# Fitting a minibinder to the manganese transport regulator

How can a small protein grip a surface where oily side chains, charged groups and exposed backbone lie side by side? This site on the manganese transport regulator presents all three, and burying the nonpolar parts risks cutting the polar ones off from water. Our 69-residue minibinder meets it with two helices and a strand that pairs with the target's backbone.

Target sequence: MAGHFQEFEDEYLETMYEFYEDDASARVRTGDLAERLGVSPASATEMIQRLSAKGFIDYERYKGAKLTAKGLVHGQMMKRRHRLAEVLLDRIPFDGNMHETACRLEHAIDDDLEVALTVLLGDPQLDPSGRDIPKSGEHLEQRVKAFQQTHLELSNLKANESGTIQGILLSEALRSMINSSMNLGDVIVSHGEDRYSISGQEMLLSDAIAKSIIVQI

Starting binder: GSVSLTDLIEEIIERKGDPSQLVILKILLTRFGRLLANDDDDDDEVEFVLQVLDDDGEIFERTIRVRRR

The two are predicted to dock like this:
Amino acid sequence: MAGHFQEFEDEYLETMYEFYEDDASARVRTGDLAERLGVSPASATEMIQRLSAKGFIDYERYKGAKLTAKGLVHGQMMKRRHRLAEVLLDRIPFDGNMHETACRLEHAIDDDLEVALTVLLGDPQLDPSGRDIPKSGEHLEQRVKAFQQTHLELSNLKANESGTIQGILLSEALRSMINSSMNLGDVIVSHGEDRYSISGQEMLLSDAIAKSIIVQI
Amino acid sequence: GSVSLTDLIEEIIERKGDPSQLVILKILLTRFGRLLANDDDDDDEVEFVLQVLDDDGEIFERTIRVRRR
């Protein structure tokens, strides 16, 4: 039944990347890979042969498997996404199985979401266990910089600067209190000292409220 | 209906390619510490309203249940 799960292919390449992190020059025996993945040796051989045919693995019978350049890029990407997911789960009030959930999340992370998590988490260099988080591709690094330059907490908007309200997260009570004064898409202007205005109507927003509003500049 | 924070995070992850994901995640992380530092034990959970404007100009809105510590 091996081979009808695309996620299995990703897990193989990611696991091969773990071996690469330990010893970049070594080939991995099929039996060792099977044991690490918890699958039969026959299943591992079949998948290794498939990944070899796709150009991700350089397989030599009786000598083992090694990531090609293409396989290494893919394995590194998957491991980065896994470790970013672990950082996310560590920083929120999450009480489920962290590793199992990170394994599911990594397959849902595309380029857009990888950029999002990188920005959100502050480009972490280590996962919660102290392991290095592999670097992103250059094109994603540029997207991170562009996002960080255009999206701010309202509290970080300087006097006489303005932004368009993109997101609000407040308790139901607080949201109701400001409902008539503020809406998504409004252009809000900072006047310093917790003072703001929308369409010339002035308001005072506490630091706690201003930190819960995201503007685009 | 309200959703748990965990369920919301999973929903956001599954919305692959949605331009609003960055804003949603950034707001959630910014509020995390304040939600957990709230006072005593009035209720088991506190409800928050999340509103985000996506790139198409549509509103993503959820009421979030967050458990007090």
């Amino acid at each position: 039944m091996a081979g009808h799960f695309q996620e299995f292919e990703d897990e193989y390449l990611e696991t091969m990347y773990e071996f690469y992190e330990d010893d970049a020059s070594a080939r991995v025996r099929t039996g060792d890979l099977a044991e690490r993945l918890g699958v039969s040796p026959a299943s591992a051989t079949e998948m290794i042969q498939r990944l070899s045919a796709k150009g991700f693995i350089d397989y030599e019978r009786y000598k083992g498997a090694k990531l090609t350049a293409k396989g290494l890029v893919h394995g590194q990407m998957m491991k980065r996404r896994h470790r970013l997911a672990e950082v996310l789960l560590d920083r929120i009030p999450f009480d489920g199985n962290m590793h199992e959930t990170a394994c599911r999340l990594e397959h849902a992370i595309d380029d857009d979401l990888e950029v999002a998590l990188t920005v959100l988490l502050g480009d972490p260099q280590l996962d919660p266990s102290g392991r290095d988080i592999p670097k992103s591709g250059e094109h994603l690094e540029q997207r991170v910089k562009a996002f960080q330059q255009t999206h701010l907490e309202l509290s970080n908007l300087k006097a006489n600067e303005s932004g368009t309200i993109q997101g609000i997260l407040l308790s139901e009570a607080l949201r109701s209190m400001i409902n008539s004064s503020m809406n998504l898409g409004d252009v809000i202007v900072s006047h310093g000292e917790d003072r703001y205005s929308i369409s010339g109507q002035e308001m005072l927003l506490s630091d706690a409220i201003a930190k819960s509003i995201i503007v685009q500049i | 209906g309200s959703v748990s924070l965990t369920d919301l995070i999973e929903e956001i992850i599954e919305r692959k390619g949605d331009p609003s994901q960055l804003v949603i995640l950034k707001i959630l992380l910014t509020r995390f510490g304040r939600l957990l530092a709230n006072d005593d034990d009035d209720d088991d959970e506190v409800e928050f309203v999340l509103q985000v404007l996506d790139d198409d100009g549509e509103i993503f809105e959820r009421t979030i249940r967050v458990r007090r510590r």

All structures and outcomes here are computed predictions, and none has been confirmed by experiment. Each variant is made from the current lead, the best design so far, and compared with it.

## The helical face

Binder F32, in helix 2, rests against target R91, I92 and P93. Does F32D compromise binding? Yes, predicted binding is severely compromised, and no reliable pose emerges. A short, charged aspartate is probably a poor substitute for a ring on this largely nonpolar patch.

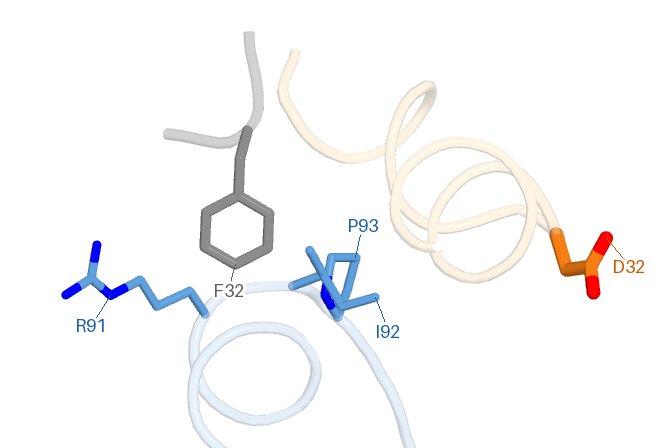
F32D overlaid on the lead's pose near target R91, I92 and P93, with the old side chain gray, the new one orange and target residues blue. Dashes in these pictures mark polar contacts in a single prediction; some don't hold up in repeat predictions, and the text doesn't count them.

Binder L29 lies against target L120. How would you rate L29Y+F32T, which also replaces the ring beside target P93? Very harmful, most likely: the binder cannot be placed with confidence. Tyrosine may crowd its surroundings, or threonine may cover too little surface.

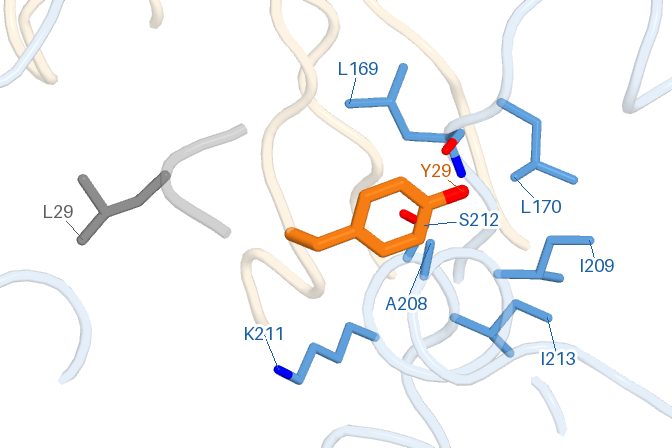
L29Y overlaid on the lead's pose, with target residues including L169, L170, K211 and S212.

In helix 1, binder I13 touches target L113. Does the binder do better with I13L+F32H, again altering the contact with target P93? No, it is predicted to bind far worse, with no dependable pose. Polar histidine is the likelier culprit, given F32D, but the leucine cannot be cleared.

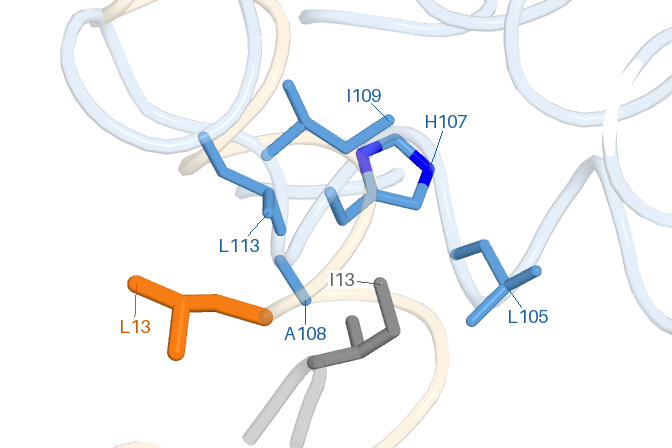
I13L overlaid on the lead's pose near target L105, I109 and L113.

Binder E10 has no consistent partner, and binder L28 only grazes target L169. Does E10I+L28N weaken predicted binding? Yes, greatly, and the binder's placement becomes uncertain. The old contacts do not explain this, though asparagine might destabilize helix 2.

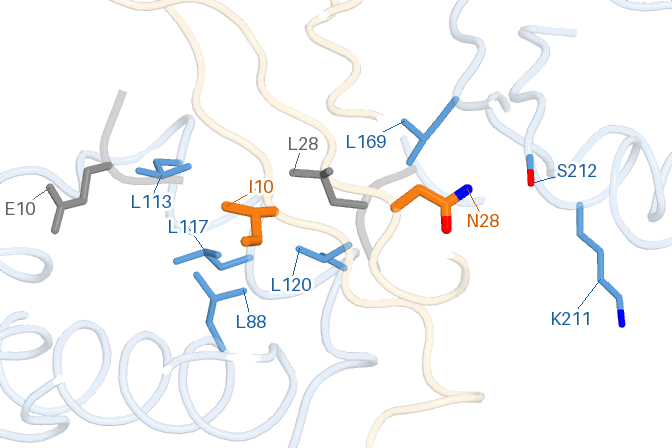
E10I+L28N overlaid on the lead's pose, with target residues including L88, L113, L120 and L169.

## The pairing strand

Binder F48, in strand 1, covers target L170 and S171. How does F48I rate? Harmful, according to the prediction. Isoleucine touches target L169 and L170, and binder R34 gains a salt bridge to target E153, but binder I13, I27 and T30 lose contacts. Removing the ring may disturb how the helices sit.

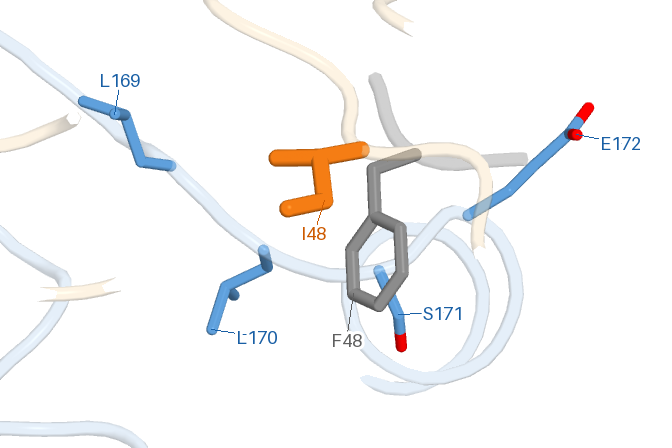
F48I beside target L169, L170, S171 and E172.

## The helices around target A116 and L120

Binder L25 meets target A116 and L120, while binder R67, in strand 2, forms a salt bridge with target D95. Is binding better with L25R+R67Q? No, it is predicted to be much worse, without a credible pose. Pushing a charge onto a nonpolar patch could be responsible, as could losing the salt bridge.

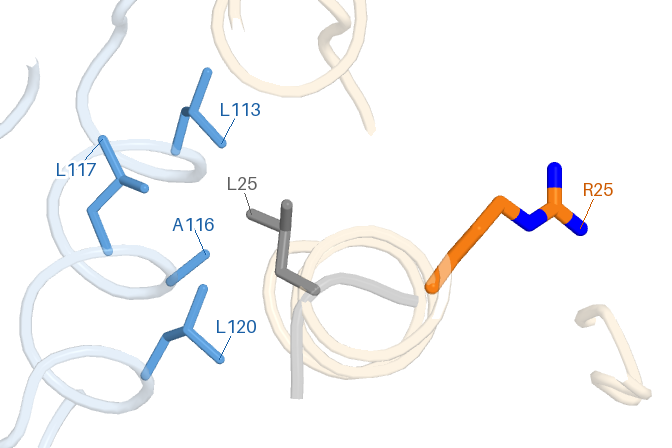
L25R overlaid on the lead's pose near target L113, A116, L117 and L120.

Binder L22, in helix 2, contacts target A116 and F147. Does L22P compromise binding? Yes, modelled binding suffers badly, and no trustworthy pose is found. Proline lacks the backbone hydrogen that helices use for bonding, so it may distort this one. The starting design remains the current lead.

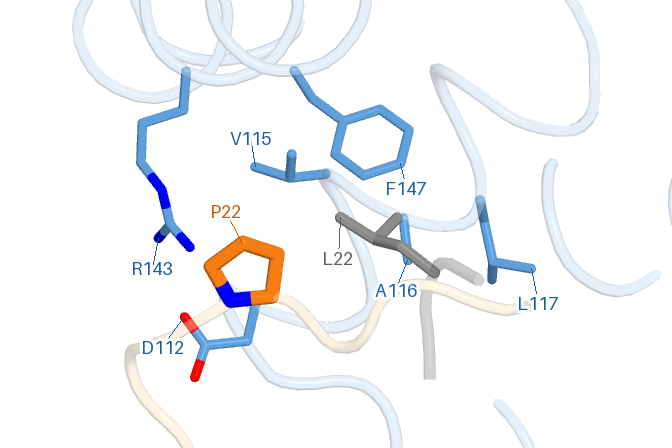
L22P overlaid on the lead's pose near target D112, A116 and F147.

Binder K26 leans on target I214, and binder F32 still covers target R91, I92 and P93. How would you rate K26A+F32I? Beneficial, the prediction suggests, and this becomes the current lead.

The pose shifts. Alanine lightly brushes target L113, L117 and L120, isoleucine keeps target P93, and binder R31 and R34 form salt bridges with target E153, although some earlier helix contacts disappear. A smaller residue at 26 may let the helix settle differently while 32 stays nonpolar, but neither mutation can be credited alone.

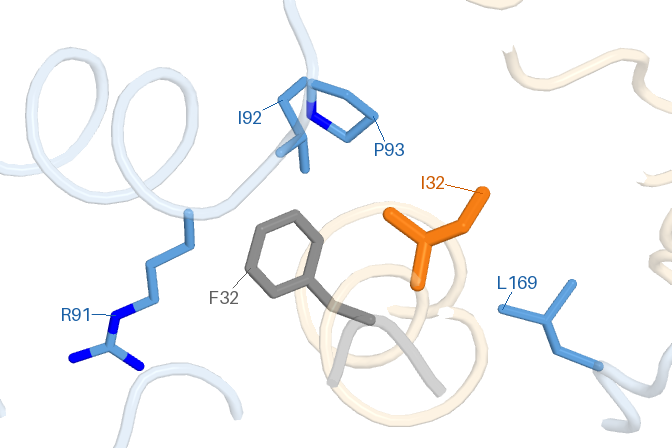
F32I with target R91, I92, P93 and L169.

In this new pose, binder T30 sits against target L120. Does the binder hold better with T30R? Yes, predicted binding improves, and the mutation is carried forward.

Arginine keeps that contact and donates a hydrogen bond to the backbone of target V119. Its long hydrocarbon stem and polar tip plausibly suit this mixed surface. The pose moves again: binder I9, P19 and I24 reach target L88, D112 and F147 respectively, while binder L5 and E10 lose contacts.

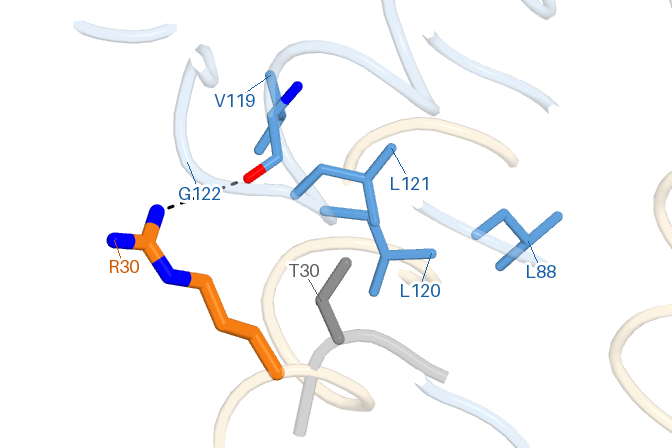
T30R with target L88, V119, L120 and their neighbors.

Binder I13 now nestles among target L88, L105 and L113, while binder G33, in helix 2, has no steady partner. Does I13F+G33I compromise predicted binding? It doesn't; it strengthens it, and both mutations join the current lead.

Phenylalanine retains those neighbors and adds target I109 and L117, and isoleucine reaches target I92. Binder R31 also gains hydrogen bonds to target S212 and the backbone of A208, though a backbone bond to target E172 is lost. Fuller nonpolar packing probably helps, and replacing glycine may steady the helix, but their shares cannot be separated.

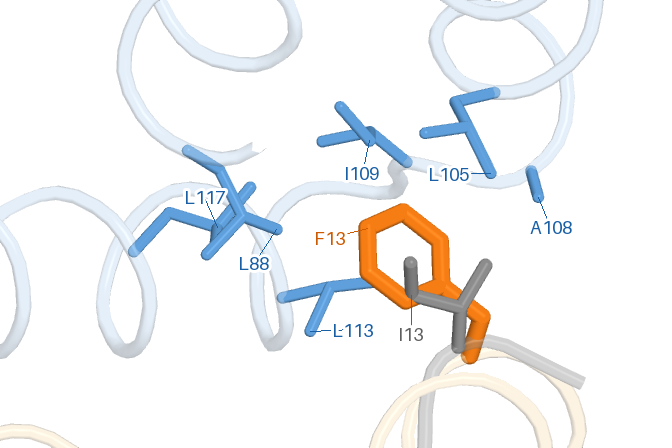
I13F among target L88, L105, A108, I109, L113 and L117.

## The strand and the helix flanks

Binder L22 now adjoins target D112, and binder L50, in strand 1, presses on target L169. How does L22F+L50V rate? Harmful, most likely, as predicted binding falls. Phenylalanine only skims target A116, and valine scarcely reaches target I168 and L169. The ring may fit poorly, or the shorter valine may loosen the strand's packing.

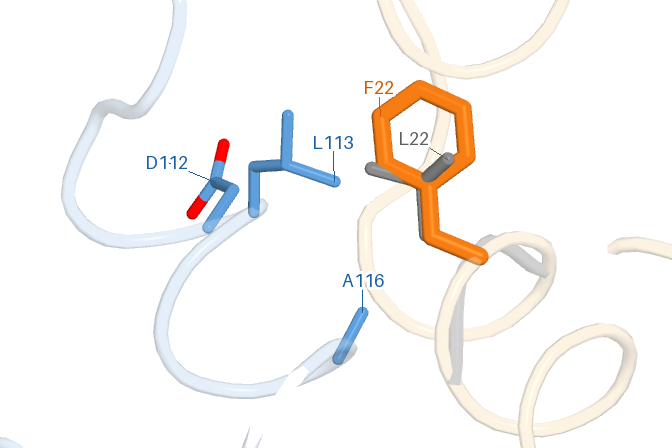
L22F near target D112, L113 and A116.

Binder T6, in helix 1, just brushes target P93, and binder V52, in strand 1, does the same to target Q166, G167 and L184. Is binding better with T6I+V52I? No, it is predicted to be about the same, so the current lead stands. Binder I6 meets target I92, but I52 remains peripheral and binder L53 loses its packing against target Q166. Small gains and losses may cancel.

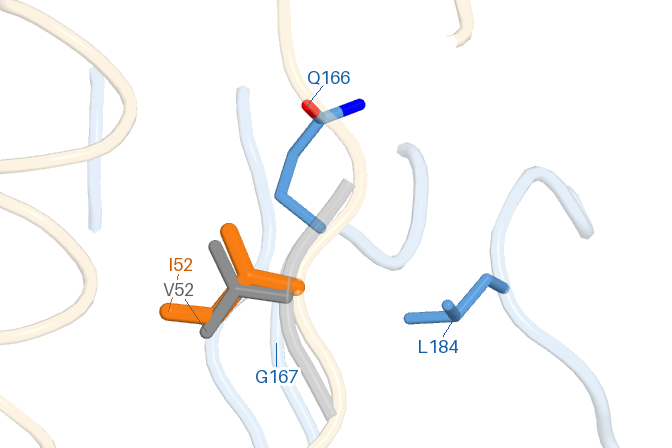
V52I near target Q166, G167 and L184.

Binder V23 contacts target A116, V119 and F147, next to where binder L22 meets target D112. Does L22K+V23T compromise binding? No, predicted binding is intact and about level, and the pair is not adopted. Threonine keeps valine's partners, probably because their shapes are similar. Lysine lies against target L113 and forms no salt bridge with nearby D112.

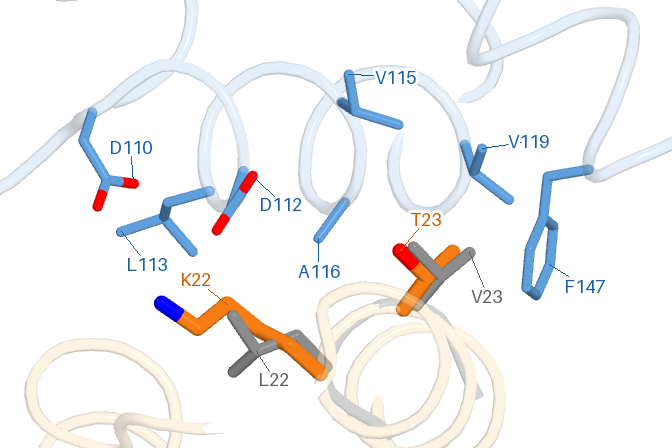
L22K+V23T with target residues including D112, L113, A116, V119 and F147.

## The surface around target L120

Binder L29 still touches target L120. How would you rate L29I? Neutral in the prediction, leaving the current lead unchanged. Isoleucine holds the same contact, so either nonpolar shape seems to serve. A new salt bridge between binder R30 and target E153 brings no evident benefit.

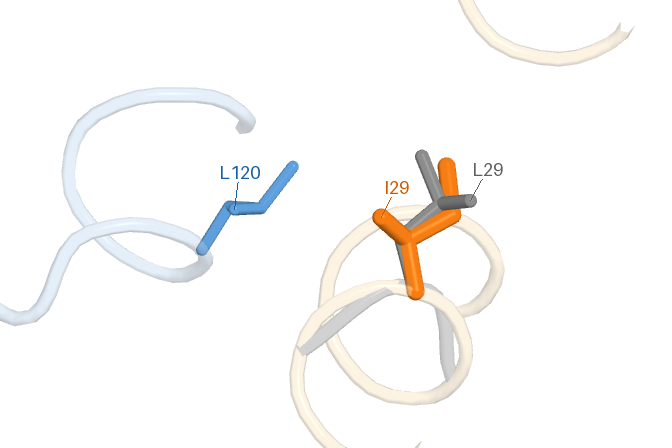
L29I beside target L120.

Binder I12, in helix 1, makes only glancing contact with target L113, and binder L22 remains beside target D112. Does the binder bind better with I12F+L22K? No, modelled binding is about the same, and neither mutation is kept. The ring spreads over target L113, A116, L117 and L120, while lysine meets L113 and A116. The contacts do not explain why this extra packing yields no gain.

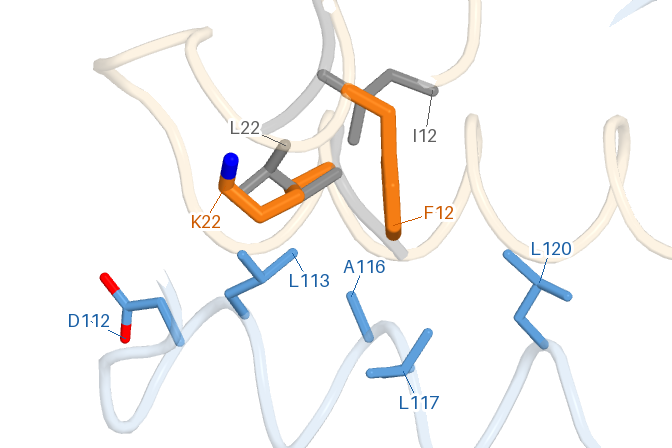
I12F+L22K with target D112, L113, A116, L117 and L120.

Binder A26 sits against target A116 and L120. Does A26Y compromise binding? Yes, predicted binding drops sharply. Tyrosine reaches target V119, L120, F147 and I214, but binder R30 loses its hydrogen bond to the target backbone, and binder L22 and I24 lose contacts. The bulky ring probably wedges helix 2 out of position.

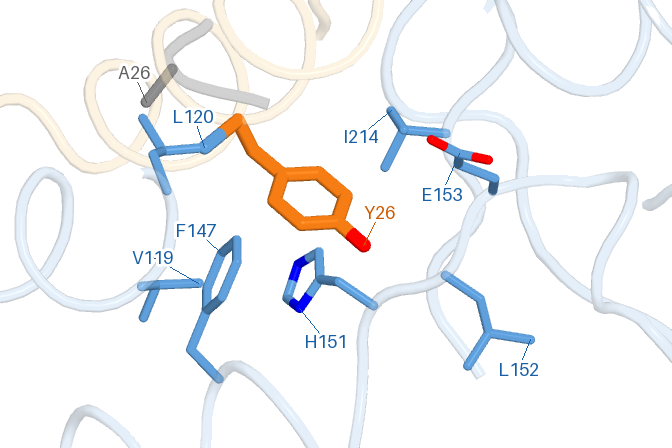
A26Y among target residues including V119, L120, F147 and I214.

## The whole interface

The best design carries I13F+K26A+T30R+F32I+G33I and is predicted to bind far better than the start, with a confidently modelled interface.

Final binder: GSVSLTDLIEEIFERKGDPSQLVILAILLRRIIRLLANDDDDDDEVEFVLQVLDDDGEIFERTIRVRRR

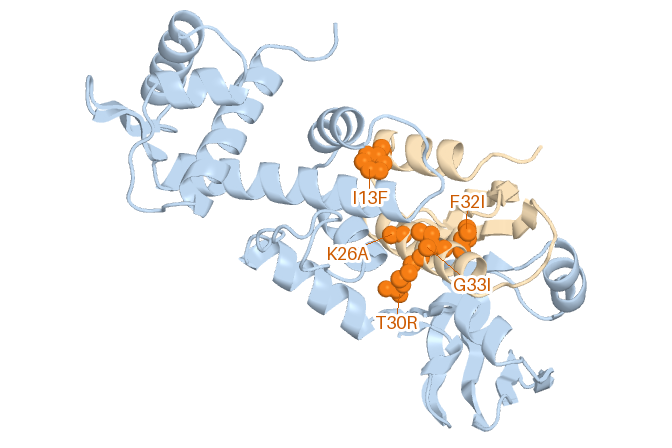
The final complex, with the target pale blue, the binder pale orange and side chains that differ from the start as orange spheres.

What does this target want from a binder? The predictions favor a closely fitted nonpolar helical face. Binder F13 fills the cluster around target L88, L105 and L113, and binder I33 covers target I92, though these two are tested only together. Binder V23, I24, I27 and L28 cover the surface spanning target V119, F147, L169 and I214. A small side chain seems to suit binder position 26, and a nonpolar one position 32, which ends up against target L169. Leucine and isoleucine both serve at binder position 29.

The favored polar contacts often involve backbone. Binder R30 bonds to the backbone of target V119, and binder R31 to that of target A208 as well as to S212. Binder V49, Q51 and L53 pair with the backbone of target L170, I168 and Q166, while binder F48 and L50 flank target L169.

The predictions argue against proline at binder position 22, a bulky ring at 26, aspartate at 32 and isoleucine in place of the ring at 48. Paired mutations also cast suspicion on polar replacements at 25, 28 and 32. Extra contacts alone are not enough: the favored side chains appear to be those that let the rest of the interface sit well.